The starting design was a nanobody against the bifunctional protein PyrR from Eubacteriales.

Target sequence: MEKILMTSEAMGRTFSRLAHEVIEKNEDLDNVVFIGVLRRGVPIAREIAKKIYDFCGKQIRVGTLDITLYRDDVGEIGDFPDVKAHSIDFDIHEKRVILVDDVIFTGRTVRAAIEAIFDIARPKCIQLLAFVDRGHRELPIKPDYVGKNVPTAISEKVLVQIADYDGETQVVLRGA

Starting nanobody: EVQLVESGGGLVQAGGSLRLSCVASGINYDLYYMAWYRQPPGNERDWVATIFGSRTWYADSVKGRFTVSRDNAKNTLYLQMNSLEPEDTATYYCWDILRDIWGQGTLVTVSS

Predicted complex (target, then binder):
């Protein structure tokens, strides 16, 4: 069974709200950069960056980070993050980094992304933007920015769909 | 229904000044988060200035010459334009960012 949690219109409004929150919480936007976790964290970061430019003329640079987990299965022992690549061609030293991911679940992908960022440089801080928080955290990680809180059963799946990848822009919930 | 109405445009010589007004209809209207955009003839709308609370941002092309301000008692957003140049010729629009409401615009023509 599949249920639409957010239409493309609702996602657009959420991109705008998240952009306003970033502007409000960051006094010096010139020191803010985005790092999107592939795959869908990147287009989300780019949409929010576009909104920030529309609202106040500031251009936020967006880097990319490819975090591949060895196993995708829920409930398996072990988390084998493999940082294959990044495309961050700007200095993040002493910058305020906003890490952008589509769905936060256990927090293991975010932990691996934070480690990968520290292997590159020492930012002033790292904040987390999760477009969907589906619960079931296994680590003490809470997003600083949340698009939508969606309580889920462990067996359910939340998919953030982006037209360039999925043919549709929406958020769906799939049952077991 | 909330409406934004711009005024104060007109013909001005290069080097001159104009002050644009954007009046918001409605009781208790808060001009907390507002922008000015402009559309030069035959071109797309360009961002000019934004006011968000006490914070302001300006496009590089107008920085130092234009000042955005508001008077909430009068439900009015202002754009003070000094040292005007022919390149500033455009229709100027105010935008309520949170409500996504645009005014209908006021034409500014700067002659050389």
């Amino acid at each position: 069974m599949e249920k639409i949690l957010m239409t493309s219109e609702a996602m657009g409004r959420t991109f705008s709200r998240l952009a306003h929150e970033v502007i409000e919480k960051n006094e010096d936007l010139d020191n803010v950069v985005f790092i999107g976790v592939l795959r869908r964290g990147v287009p989300i970061a780019r949409e929010i960056a576009k909104k920030i430019y529309d609202f106040c003329g500031k251009q936020i640079r967006v880097g990319t980070l490819d975090i591949t987990l060895y196993r995708d299965d829920v409930g398996e022992i072990g988390d084998f993050p493999d940082v294959k690549a990044h495309s961050i061609d700007f200095d993040i030293h002493e910058k305020r980094v906003i890490l952008v991911d589509d769905v936060i679940f256990t927090g293991r992908t975010v932990r691996a992304a934070i480690e990968a960022i520290f292997d590159i440089a020492r930012p002033k801080c790292i904040q987390l933007l999760a477009f969907v928080d589906r619960g079931h955290r296994e680590l003490p990680i809470k997003p600083d920015y949340v698009g939508k809180n969606v309580p889920t059963a462990i067996s359910e799946k939340v998919l953030v769909q982006i037209a360039d990848y999925d043919g549709e822009t929406q958020v769906v919930l799939r049952g077991a | 229904e909330v409406q934004l109405v711009e005024s104060g445009g007109g013909l001005v010589q290069a080097g001159g000044s104009l002050r644009l007004s954007c009046v918001a209809s409605g009781i208790n209207y808060d001009l907390y988060y507002m922008a000015w955009y402009r559309q030069p003839p035959g071109n797309e709308r360009d961002w000019v200035a934004t006011i968000f609370g006490s914070r302001t941002w300006y496009a590089d092309s107008v920085k130092g010459r234009f000042t955005v301000s508001r008077d909430n008692a009068k439900n009015t957003l202002y754009l003070q334009m000094n040292s005007l140049e022919p390149e500033d010729t455009a229709t100027y629009y105010c935008w309520d960012i949170l409500r996504d409401i645009w005014g209908q615009g006021t034409l500014v023509t700067v002659s050389s």

Numbering is sequential along each chain. Structures and outcomes were all computed, and none was measured in an experiment.

The nanobody sat across two target helices and their adjoining loops. On one side, its Tyr33, Phe52, Arg55 and Leu98 met the target stretch from His20 to Glu27. On the other, its Tyr37, Trp47, Thr50, Trp95 and Ile97 met the stretch from Asp54 to Gly57. Binder Trp57 spanned both.

## Trial 1: positions 52 and 56

In p.Phe52Tyr+p.Thr56Leu, both in CDR2, the old phenylalanine had rested on target Ile23 and Glu24, while the threonine had no lasting contact. The pair was predicted to strengthen the interaction greatly and became the running best. Tyr52 lay against target Ile23, and Leu56 stayed clear. An added hydroxyl may suit this partly polar surface, but neither edit was tested alone.

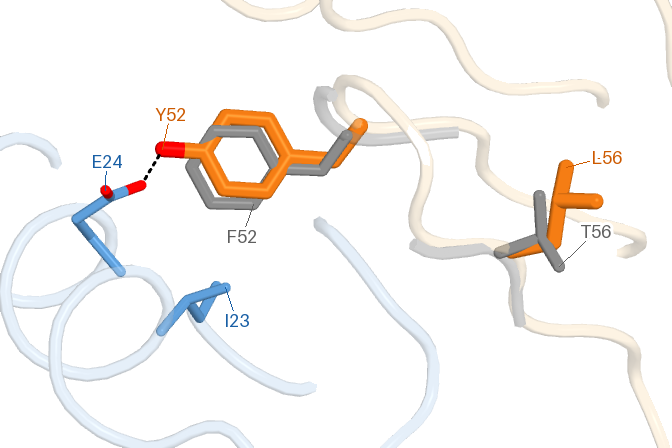
The p.Phe52Tyr+p.Thr56Leu site near target Ile23 and Glu24, with old side chains gray, new ones orange and target residues blue. Dashes in these pictures mark polar contacts in a single prediction; the text counts only contacts that most of the models share.

## Trial 2: position 98

The edit p.Leu98Arg replaced a CDR3 leucine that leaned on target His20. Afterwards, the binder was predicted to bind more loosely, and the edit was dropped. Arg98 found no steady partner, perhaps because a long, charged side chain prefers solvent to the histidine ring.

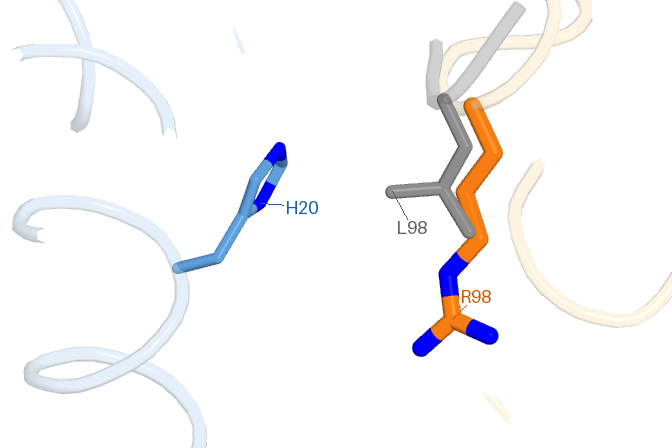
A close-up of p.Leu98Arg with target His20.

## Trial 3: position 50

In CDR2, p.Thr50Lys replaced a threonine that hydrogen-bonded to the backbone of target Phe55 and nestled against Phe55 and Cys56. The variant was expected to bind far less tightly than the running best and was discarded. No reliable pose emerged. Lysine was probably too long and too charged for this snug spot.

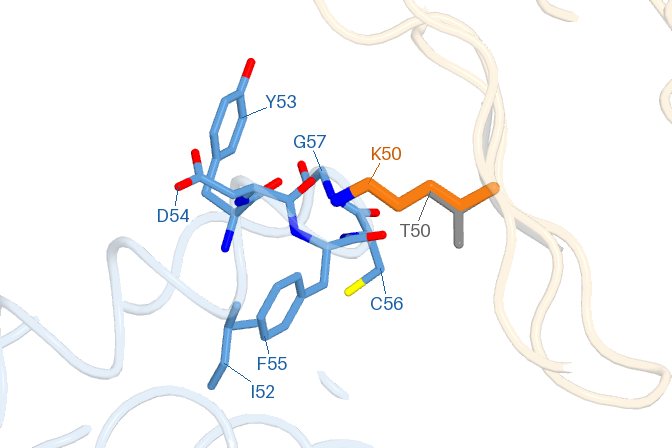
The p.Thr50Lys variant laid onto the earlier pose, with target Ile52 through Gly57.

## Trial 4: positions 50 and 55

The pair p.Thr50Tyr+p.Arg55Leu changed the same threonine and a CDR2 arginine. Arg55 had hydrogen-bonded to the backbone of target Ile23, Asn26 and Glu27, and formed a salt bridge with Glu27. In the model, the pair left the binder much worse at binding, and it was set aside. The complex could not be placed with confidence. Tyrosine may have crowded the site, and leucine cannot supply arginine's polar bonds, so either could be responsible.

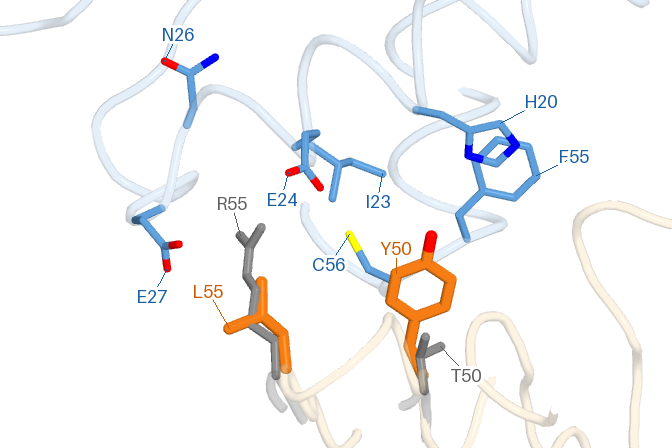
The p.Thr50Tyr+p.Arg55Leu variant laid onto the earlier pose, with target residues including Ile23, Glu27, Phe55 and Cys56.

## Trial 5: positions 52 and 98

With p.Tyr52Ser+p.Leu98Phe, the edited residues were those touching target Ile23 and His20, respectively. The pair was predicted to weaken the interaction sharply and was not kept. The pose became uncertain. Losing the ring at binder position 52 is a plausible cause, though added bulk at 98 may have contributed.

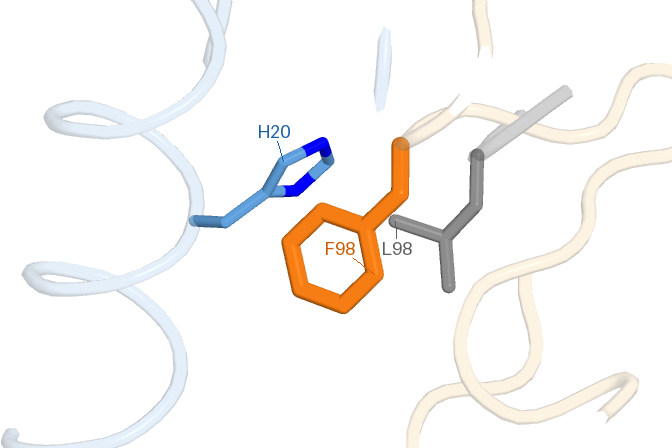
A close-up of p.Leu98Phe with target His20.

## Trial 6: position 100

The edit p.Asp100Asn neutralized a CDR3 residue with no stable target contact. After it, the binder was predicted to bind about as before, and the running best stood. Asn100 also stayed off the target, suggesting that this charge mattered little.

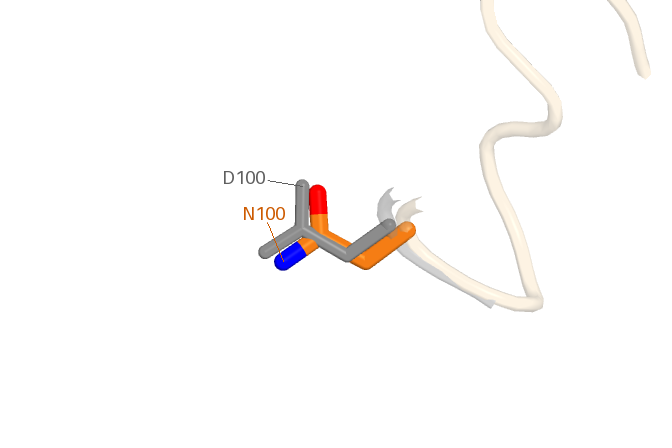
A close-up of p.Asp100Asn, with no target residue near enough to draw.

## Trial 7: position 98

In p.Leu98Thr, the leucine against target His20 gave way to a shorter, polar residue. The variant was expected to bind much less tightly than the running best and was dropped. Thr98 held no contact. Binder Arg55 also lost its salt bridge to target Glu27, and binder Trp57 left target Ile23, hinting at a disturbance beyond CDR3.

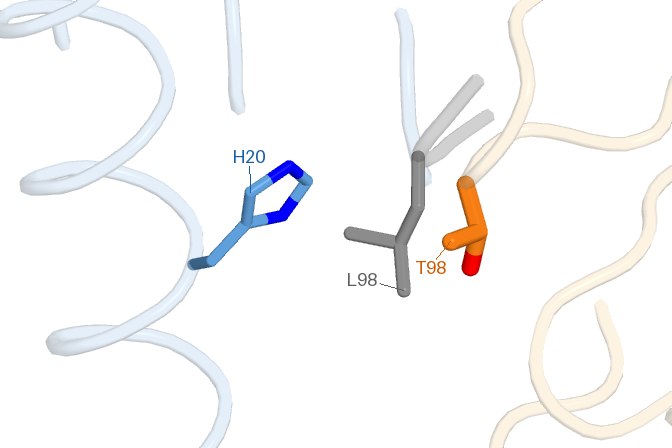
A close-up of p.Leu98Thr with target His20.

## Trial 8: position 97

The edit p.Ile97Val trimmed a CDR3 side chain lying against target Phe55. It appeared to leave the modelled binder worse at binding, so isoleucine stayed. Val97 still reached target Phe55, but with one carbon fewer it probably covered the ring less fully.

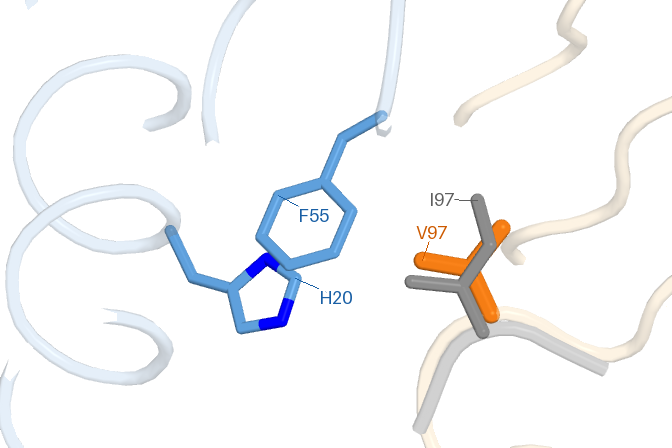
A close-up of p.Ile97Val with target His20 and Phe55.

## Trial 9: position 33

In CDR1, p.Tyr33Ile replaced a tyrosine that both touched and hydrogen-bonded to target His20. The edit was predicted to strengthen the interaction and was carried into the running best. Ile33 made no steady contact, but binder Tyr52 now lay against target His20 and hydrogen-bonded to it, while binder Trp95 gained contact with target Asp54. The smaller residue may have made room for Tyr52. The gain came despite losing binder Arg55's salt bridge and binder Trp57's contact with target Ile23.

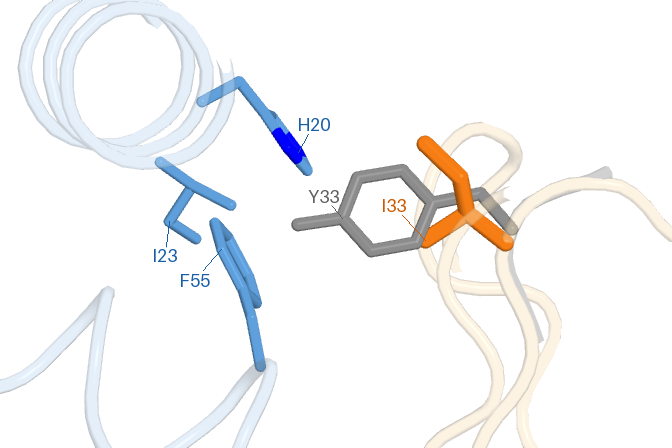
A close-up of p.Tyr33Ile with target His20, Ile23 and Phe55.

## Trial 10: position 52

The edit p.Tyr52Gly removed a side chain that now hydrogen-bonded to target His20 and covered His20, Ile23 and Glu24. After it, the binder was predicted to bind far more loosely, and tyrosine was retained. There was no dependable pose. Glycine presumably left that helix face uncovered and made CDR2 more flexible.

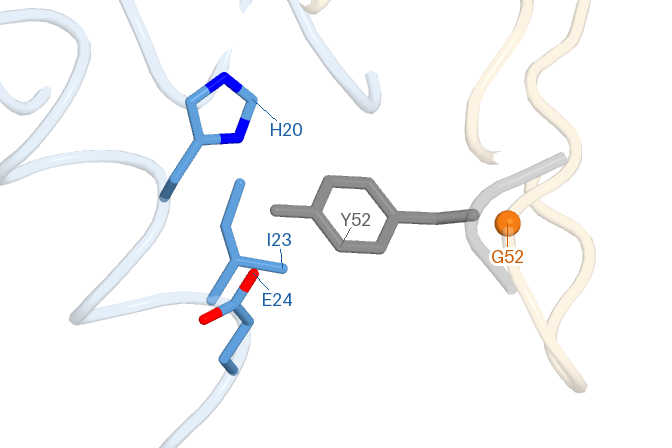
The p.Tyr52Gly variant laid onto the earlier pose, with target His20, Ile23 and Glu24.

## Trial 11: positions 52 and 55

The pair p.Tyr52Trp+p.Arg55Ser changed that tyrosine and the arginine bonded to the backbone of target Ile23, Asn26 and Glu27. The variant was expected to bind far less tightly than the running best and was discarded. It docked differently, with Trp52 against target Ile114, Leu128 and Ile141 and hydrogen-bonded to the backbone of Ile126. Ser55 engaged nothing consistently. The larger ring, the missing arginine or both may have made the original site unfavorable.

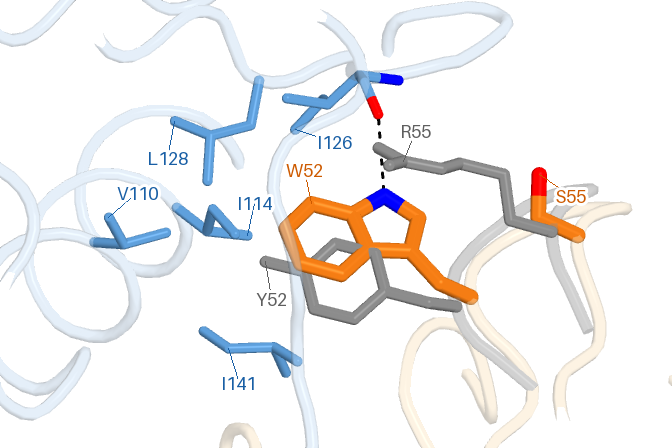
The p.Tyr52Trp+p.Arg55Ser site, with the old binder laid onto the new pose beside target Val110, Ile114, Ile126, Leu128 and Ile141.

## Trial 12: position 52

With p.Tyr52Arg, a charged chain replaced the ring over target His20, Ile23 and Glu24. In the model, this left the binder much worse at binding, and it was not adopted. No convincing pose was found. Although target Glu24 offered an opposite charge, the spot seemed to need a suitably sized aromatic ring.

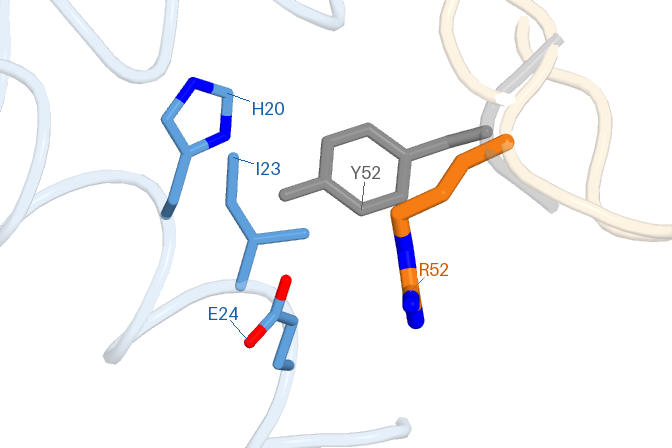
The p.Tyr52Arg variant laid onto the earlier pose, with target His20, Ile23 and Glu24.

## Trial 13: position 57

The edit p.Trp57Met replaced a CDR2 tryptophan resting on target Leu29, Cys56 and Lys58. It was predicted to weaken the interaction severely and was dropped. The binder had no well-defined placement. Methionine is hydrophobic too, but probably lacked the breadth to span both target loops.

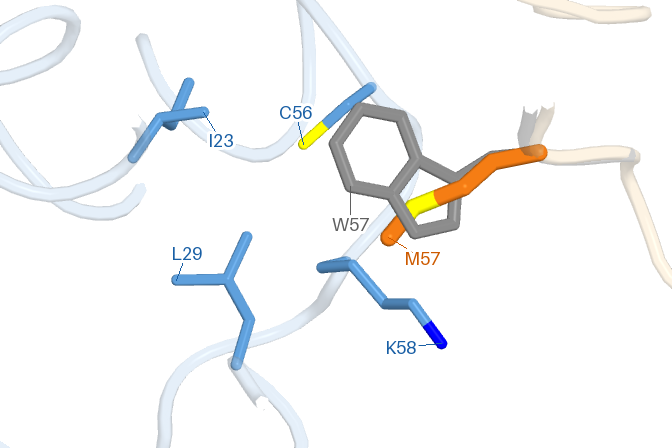
The p.Trp57Met variant laid onto the earlier pose, with target Ile23, Leu29, Cys56 and Lys58.

## Trial 14: position 98

In p.Leu98Pro, proline replaced the leucine beside target His20. Afterwards, the binder was expected to bind about as before, and the running best was unchanged. Pro98 made no lasting contact, while binder Tyr52 gained a hydrogen bond to target Glu24 that may have compensated. Lost contact with His20 therefore cannot by itself explain the arginine and threonine results, although those were obtained before p.Tyr33Ile.

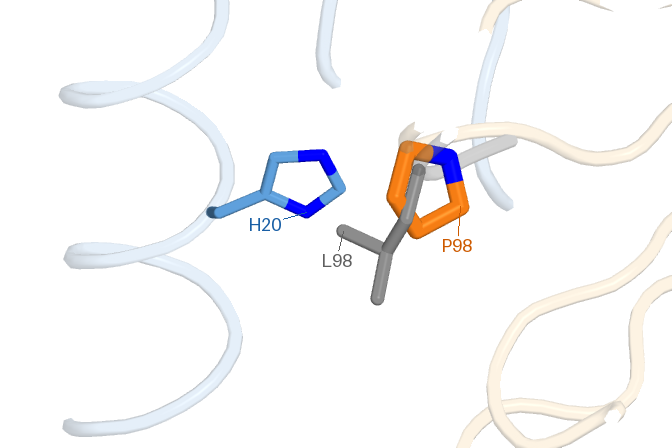
A close-up of p.Leu98Pro with target His20.

## Trial 15: positions 57 and 98

The pair p.Trp57Leu+p.Leu98Gln changed the tryptophan on target Leu29, Cys56 and Lys58 and the leucine on target His20. The variant was expected to bind much less tightly than the running best and was set aside. Leu57 kept only target Cys56, Gln98 had no steady partner, and the pose shifted. Binder Tyr32 and Ile33 reached target Glu24, while framework Tyr37 and Trp47 lost their hold on target Asp54, Cys56 and Gly57. Losing the broad ring probably mattered, as with methionine, but the glutamine's share is unknown.

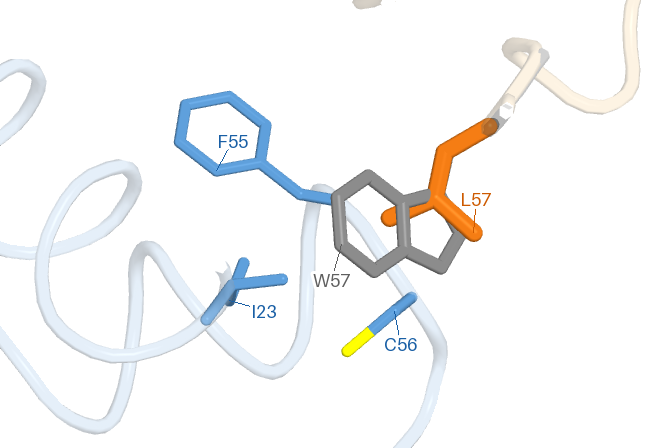
The p.Trp57Leu site, with the old binder laid onto the new pose beside target Ile23, Phe55 and Cys56.

## The final design and what the predictions favor

The best design came from trial 9 and carried p.Tyr33Ile+p.Phe52Tyr+p.Thr56Leu. It had a confidently modelled interface and was predicted to bind far better than the start.

Final nanobody: EVQLVESGGGLVQAGGSLRLSCVASGINYDLYIMAWYRQPPGNERDWVATIYGSRLWYADSVKGRFTVSRDNAKNTLYLQMNSLEPEDTATYYCWDILRDIWGQGTLVTVSS

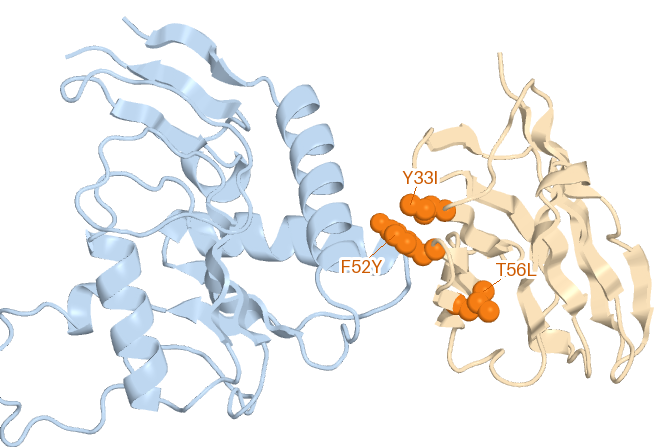
The final complex, with the target pale blue, the binder pale orange and side chains that differ from the start as orange spheres.

The predictions favored a binder with Tyr52 over target His20, Ile23 and Glu24, accompanied by isoleucine rather than tyrosine at position 33. They also favored a broad Trp57 across target Leu29, Cys56 and Lys58, with a small Thr50 and a full-sized Ile97 against target Phe55. Binder Arg55 supplied hydrogen bonds to the target backbone, though it was never edited alone and its salt bridge appeared dispensable. Binder Tyr37, Trp47 and Trp95 held target Asp54 through Gly57 and went untested.

Leucine or proline served at binder position 98, and position 100 tolerated losing its charge. The predictions argued against long or bulky residues at 50, removing the rings at 52 or 57, shortening 97, and polar or charged residues at 98.